# A minibinder for the exodeoxyribonuclease VII small subunit

Target, from a Bdellovibrionales bacterium: MAQAAKKDASFEKNFQMLEKLSNELQDNKVSIDELVPRIKEALGAIKVCKNVLKQTKSQLSEIGREFEEIETEFDSEEDNVEE

Starting binder: SKSSAKSFEELERELDEMSSELDRAVDRILEILTEIVDKVGSGKPDDPREPISEIASNLKALLELLKAS

The predicted pose of the binder on its target:
Amino acid sequence: MAQAAKKDASFEKNFQMLEKLSNELQDNKVSIDELVPRIKEALGAIKVCKNVLKQTKSQLSEIGREFEEIETEFDSEEDNVEE
Amino acid sequence: SKSSAKSFEELERELDEMSSELDRAVDRILEILTEIVDKVGSGKPDDPREPISEIASNLKALLELLKAS
């Protein structure tokens, strides 16, 4: 699930920056002279969010593999525990 | 159990989908920005409010996707 990525401090901060910019663009609060630098900031924020998603996916894949190893041992132990 | 393994696979797919949507949003925003800059640089600027609103809509759709996941 993406909640772990969304709780990352960098993800949350950059998500909020994107939300603020989206609202300001919608409200015509950004002049054409400011547009390029503001969009560069937005692209950087999106890149941070994407990197956090990639890191979270890698961590989730490793946890899932380790969990499968534990489940294999746990299934054997469950059979024995009741006896 | 296999149920737990499916859950991790589903989460990985969600993360891949979110990453793909981020890439698509970047591409669309860059295309729109390039068109605005080209029109301004040519000395014949149209009203930029519609293209700017389109960028805002792309960002909003992306943020809603990320929030719902």

The site is a long, largely hydrophobic helical surface running from target Phe11 to Glu71, and the binder lays two helices against it. Every structure and binding effect here is computed rather than measured. All substitutions are in the binder.

## Ser19→Val + Leu63→Val + Ser69→Phe

Both serines only graze the target, while Leu63 rests on target Phe15, Leu18 and Glu19. What does this variant do?

Prediction: The modelled interaction gets much stronger, making this the running best. Val19 packs against target Lys50, Leu53 and Lys54, Phe69 against target Phe11, Val52, Leu53 and Thr56, and Val63 keeps its partners. Added hydrophobic contact probably helps, though no substitution is isolated.

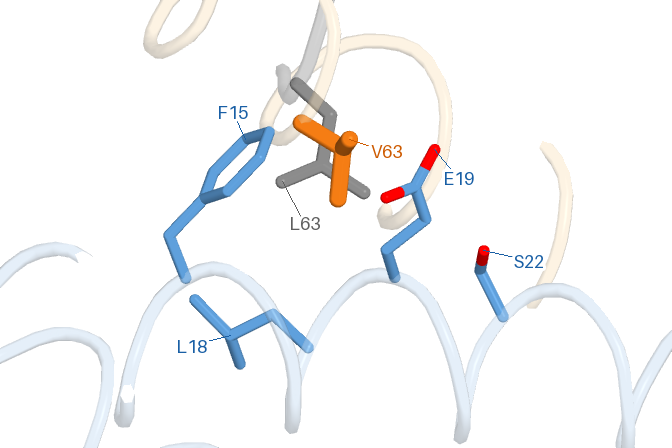
Leu63→Val beside target Phe15, Leu18 and Glu19, with the old side chain gray, the new one orange and target residues blue. Only one of the repeated predictions is pictured each time, with dashes for its possible hydrogen bonds; the description keeps to bonds found in a majority of the models.

## Ser1→Asp + Val19→Phe

Ser1 now has no steady partner, and Val19 meets target Lys50, Leu53 and Lys54. How do an acid and a ring fare?

Prediction: Predicted binding is reduced. Phe19 trades target Lys50 for Lys57, and neighbouring binder residues lose contacts, suggesting crowding. Asp1 grazes target Glu71, a like charge.

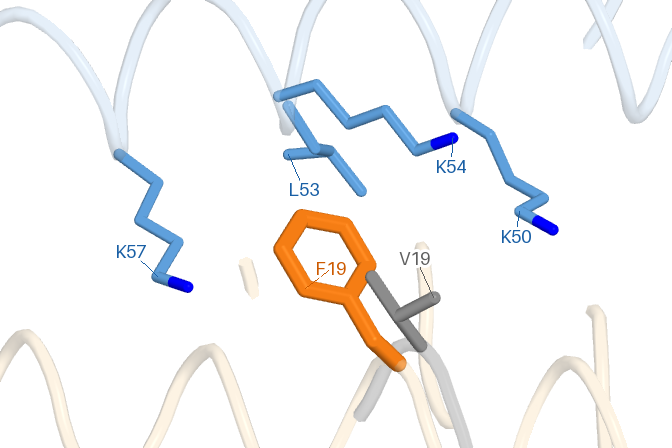
Val19→Phe near target Lys50, Leu53, Lys54 and Lys57.

## Leu11→Phe + Leu66→Ile

Leu11 touches target Leu60, and Leu66 touches target Phe11, Phe15 and Cys49. What follows from reshaping both?

Prediction: The pair is predicted to be very damaging. Phe11 of the binder still reaches target Leu60, but Ile66 keeps only target Phe15, and binder Phe69 loses most of its partners. Isoleucine's branch near the backbone may fit poorly here.

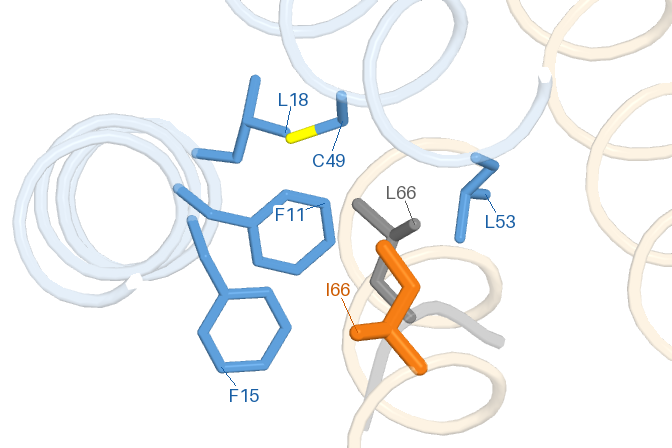
Leu66→Ile among target Phe11, Phe15 and Cys49.

## Phe8→Val + Ile52→Val + Ala56→Leu

Phe8 covers target Leu60, Ile63 and Gly64. Ile52 meets target Leu25 and Leu35, and Ala56 target Leu25 and Gln26. What if two shrink and one grows?

Prediction: This is expected to hurt. Val8 retains only target Leu60 and Val52 hardly reaches its partners, losses that probably outweigh Leu56's added contact with target Ser22.

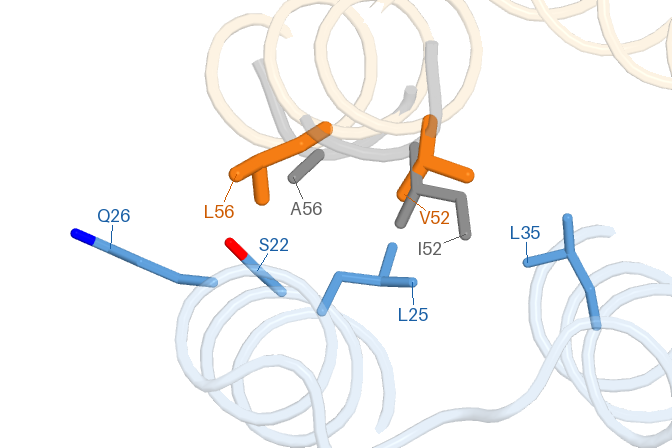
Ala56→Leu and Ile52→Val near target Ser22, Leu25, Gln26 and Leu35.

## Phe8→Asn + Val26→Leu

Phe8 lies over target Leu60, Ile63 and Gly64, and Val26 against target Ile46. What do a polar residue and a longer one bring?

Prediction: The modelled interaction gets far weaker. The variant cannot be placed reliably, so its contacts are unknown. Asparagine is plausibly a poor cover for a hydrophobic patch, but Leu26 could also contribute.

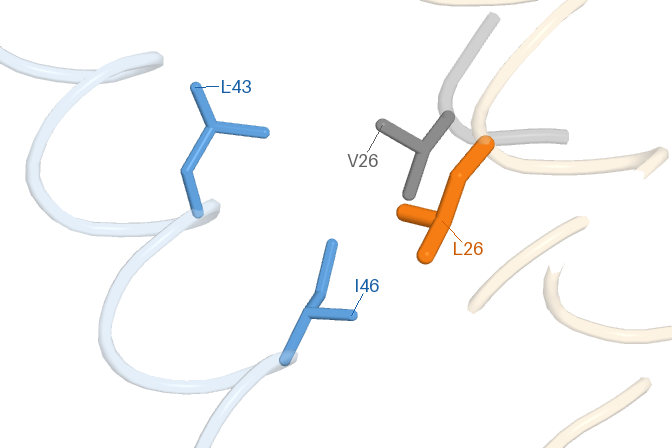
Val26→Leu, overlaid on the earlier design's pose, near target Leu43 and Ile46.

## Ser1→Asp + Ala56→Val

Ser1 is free, while Ala56 sits against target Leu25 and Gln26. How does this pairing compare?

Prediction: Predicted binding is reduced. Asp1 finds no partner and Val56 keeps alanine's. Binder Lys60 gains hydrogen bonds to target Asn23 and Gln26, but binder Ile52 leaves target Leu25. Extra bulk at 56 may shift the helix.

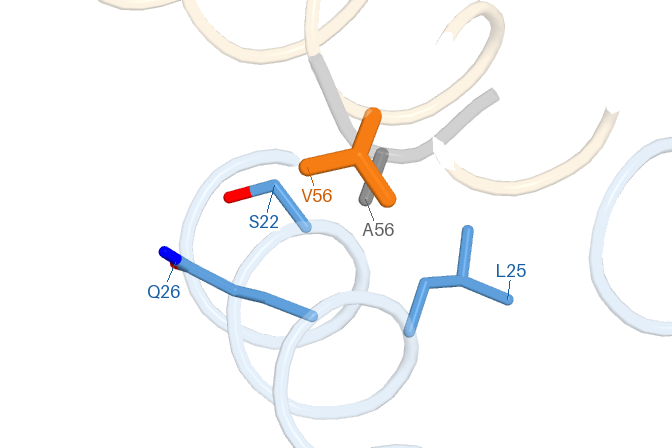
Ala56→Val beside target Ser22, Leu25 and Gln26.

## Leu11→Ala + Ala25→Leu

Leu11 leans on target Leu60, and Ala25 has no lasting target contact. What comes of exchanging their side chains?

Prediction: The exchange is predicted to be advantageous and becomes the running best. Ala11 only brushes target Leu60, Leu25 of the binder finds no partner, and binder Ile52 loses target Leu25. The contacts do not explain the gain.

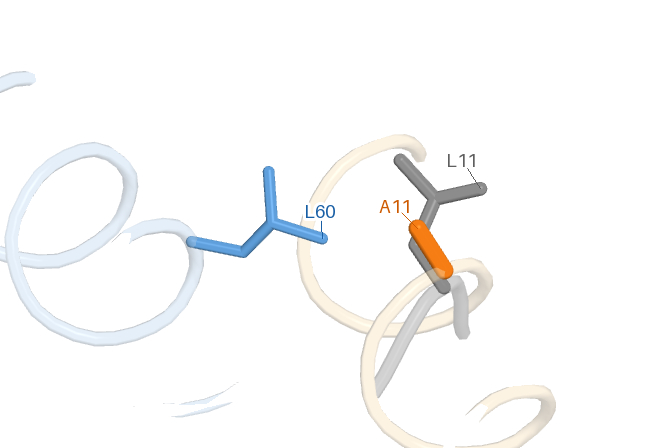
Leu11→Ala next to target Leu60.

## Leu30→Ile + Ala68→Gln

Leu30 contacts target Leu43, while Ala68 is unengaged. Do these substitutions matter?

Prediction: Predicted binding is essentially unchanged, and the running best stays. Ile30 still meets target Leu43 and Gln68 remains free, so either hydrophobic shape seems to serve at 30.

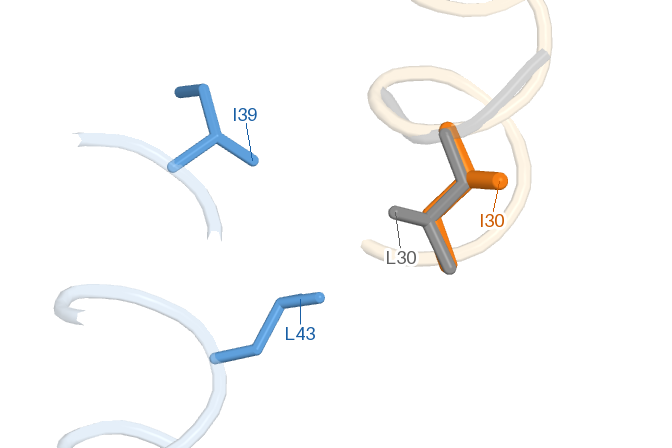
Leu30→Ile near target Ile39 and Leu43.

## Ala5→Pro + Lys67→Ala + Ala68→Gln

Ala5 grazes target Glu68, and Ala68 is free. Lys67 touches target Phe15 and forms a salt bridge with target Glu19. What happens when all three change?

Prediction: The variant is predicted to be tolerated, without being adopted. Pro5 packs against target Glu68, and Ala67 keeps target Phe15. The lost salt bridge apparently matters little, unless its loss is offset.

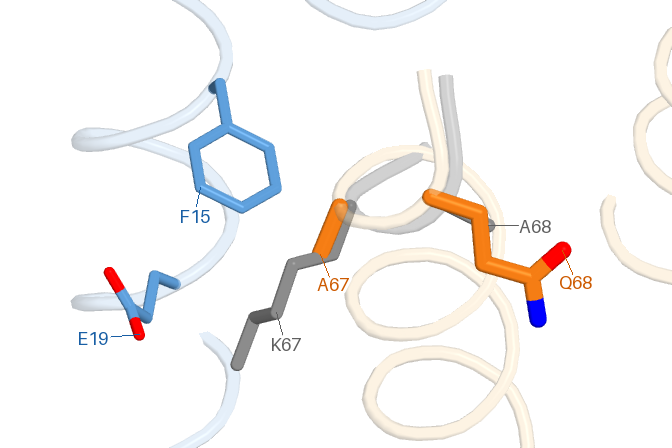
Lys67→Ala and Ala68→Gln, with target Phe15 and Glu19.

## Val37→Glu + Pro45→Leu

Val37 skims target Val36, and the loop residue Pro45 has no steady partner. What do longer side chains do?

Prediction: The modelled interaction stays about level, so neither is kept. Glu37 reaches target Val36 and Leu45 target Ile32, but lost packing at binder Met18, Ile52 and Ala56 may cancel these gains.

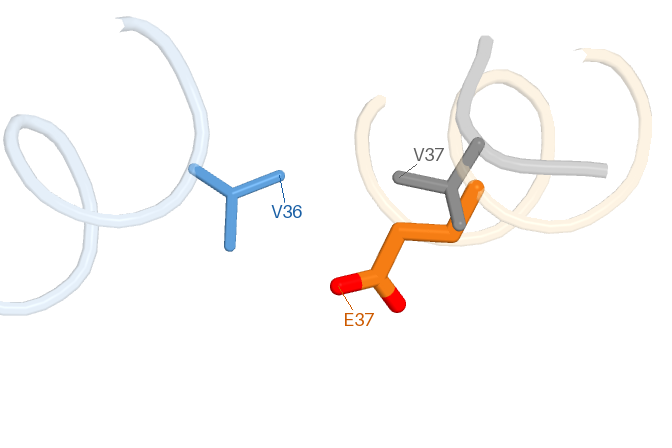
Val37→Glu beside target Val36.

## Asp23→Gln + Leu66→Val

Asp23 forms a salt bridge with target Lys50, and Leu66 nestles among target Phe11, Phe15 and Cys49. How does the interface respond?

Prediction: Predicted binding is sharply reduced. Neither new residue holds a steady contact. Glutamine lacks the charge and valine probably lacks the reach, but their effects cannot be separated.

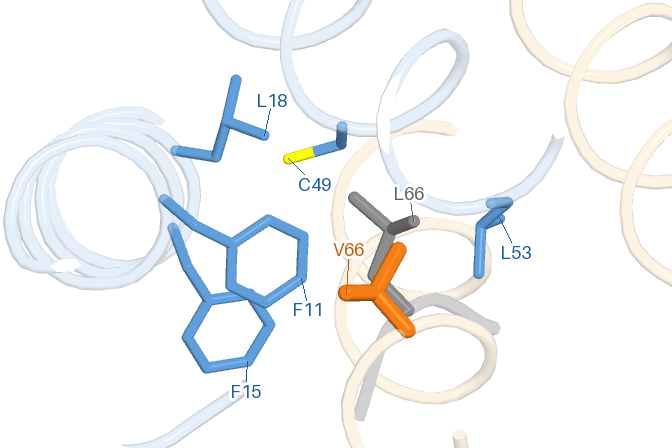
Leu66→Val near target Phe11, Phe15 and Cys49.

## Glu12→Met + Lys44→Arg

Glu12 lies along target Lys57, Leu60 and Ser61, hydrogen bonding to that serine's backbone. Lys44 is free. What is the effect?

Prediction: This is expected to make little difference, and the running best stands. Met12 keeps the packing without the hydrogen bond, while Arg44 stays unengaged. Length may count for more than charge at 12.

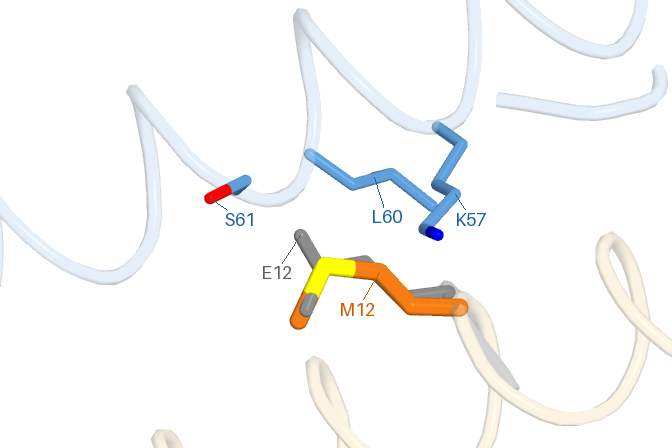
Glu12→Met along target Lys57, Leu60 and Ser61.

## Glu12→Asp + Lys60→Phe + Leu66→Ser

Glu12 spans target Lys57, Leu60 and Ser61. Lys60 grazes target Ser22 and Gln26, and Leu66 meets target Phe11, Phe15 and Cys49. Where do these substitutions lead?

Prediction: They are expected to hurt badly. Asp12 forms a salt bridge with target Lys57 but loses its other partners, and Phe60 hardly touches the target. Ser66 loses target Cys49 and puts a polar group beside aromatic rings. Thinner packing is a likely cause.

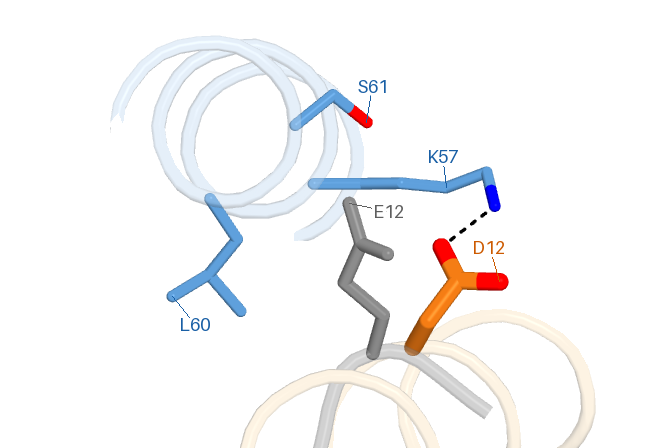
Glu12→Asp near target Lys57, Leu60 and Ser61.

## Ala5→Pro + Val37→Glu

Ala5 lightly touches target Glu68, as Val37 does target Val36. How do these substitutions behave together?

Prediction: The modelled interaction gets weaker, although each appeared in a neutral variant. Pro5 skims target Phe67 and Glu71, Glu37 packs against target Val36, and binder Ile52 loses target Leu35. These shifts offer no clear explanation.

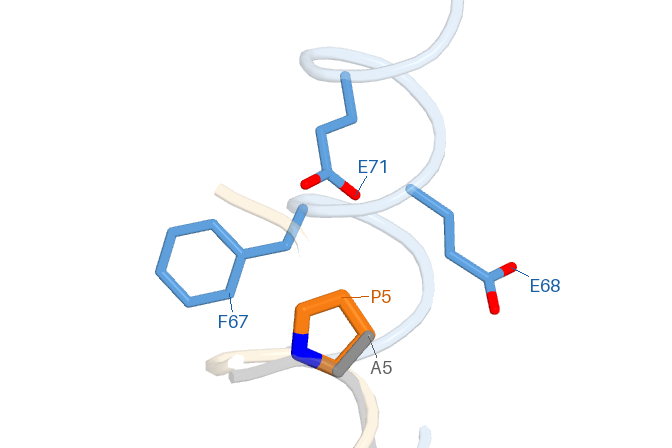
Ala5→Pro near target Phe67, Glu68 and Glu71.

## Ser4→Pro + Pro45→Leu

Ser4 rests on target Phe67, while Pro45 makes no regular contact. What if one position gains a proline and the other loses one?

Prediction: Predicted binding is about the same, so the running best remains. Pro4 keeps target Phe67, probably because proline is easily accommodated near a helix's start. Leu45 brushes target Ile32, which binder Pro48 leaves.

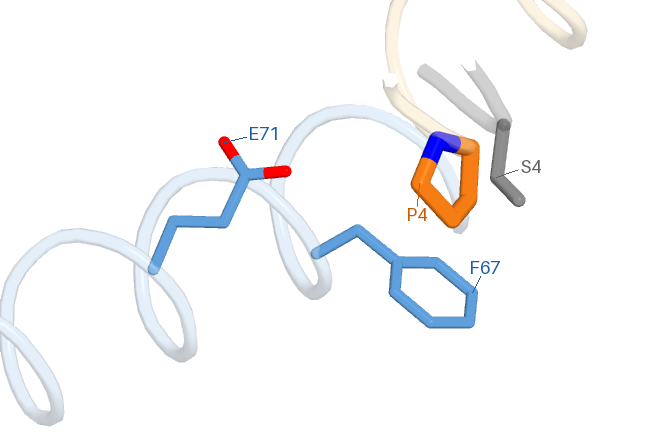
Ser4→Pro beside target Phe67 and Glu71.

## Leu33→Tyr + Ile36→Leu

Leu33 sits among target Leu35, Val36 and Ile39, and Ile36 against target Ile32. How does this patch take new shapes?

Prediction: The variant is predicted to be severely damaging, and no dependable binding arrangement emerges. Tyrosine may be too bulky or polar for this aliphatic cluster, though Leu36 cannot be ruled out.

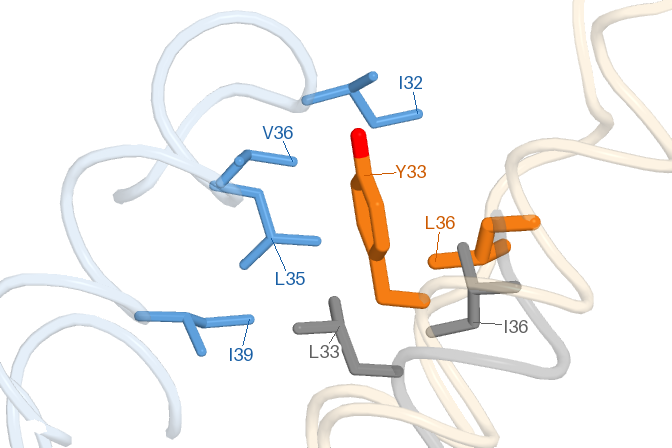
Leu33→Tyr and Ile36→Leu near target Ile32, Leu35, Val36 and Ile39.

## Ala11→Tyr + Pro48→Val

Ala11 just reaches target Leu60, and Pro48 contacts target Ile32. What do a ring and a branched residue change?

Prediction: Both together are predicted to be tolerated, but are not carried forward. Tyr11 packs against target Leu60 and Val48 keeps target Ile32. Position 11 seems to accept very different sizes.

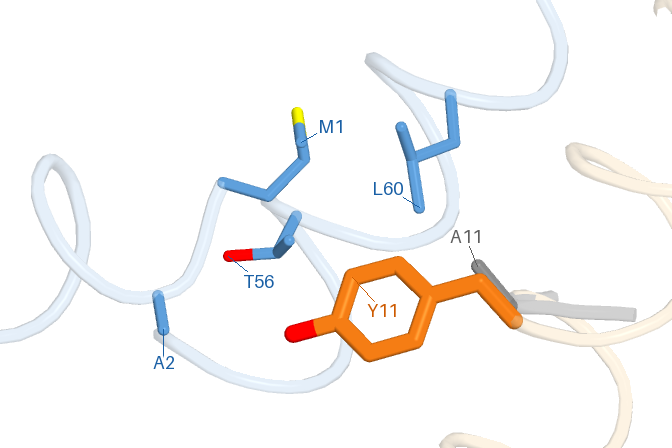
Ala11→Tyr near target Thr56 and Leu60.

## The best design overall

The best design carries Leu11→Ala + Ser19→Val + Ala25→Leu + Leu63→Val + Ser69→Phe. Its predicted binding is far better than the starting binder's, and its interface is modelled with confidence.

Final binder: SKSSAKSFEEAERELDEMVSELDRLVDRILEILTEIVDKVGSGKPDDPREPISEIASNLKALVELLKAF

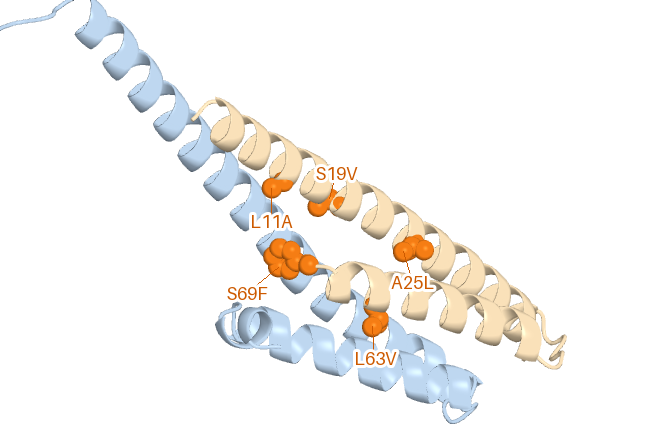
The final complex, with the target pale blue, the binder pale orange and side chains that differ from the start as orange spheres.

## What this target wants

The predictions favor hydrophobic packing along the whole site, although every variant combines substitutions, so individual roles are inferred. They favor binder Leu66 and Phe69 around target Phe11, a large hydrophobic residue such as Phe8 over target Leu60 and Ile63, and Val19 against target Leu53. Aliphatic Leu33, Ile36 and Ile52 suit the patch around target Ile32 and Leu35. They also favor a small residue at binder position 56, a long one at 12, and Asp23 paired with target Lys50.

The models argue against isoleucine, valine or serine at binder position 66, shrinking Phe8, rings at 19 or 33, and possibly an acid at 1. Binder positions 4, 11, 44, 45, 48, 67 and 68 appear more forgiving.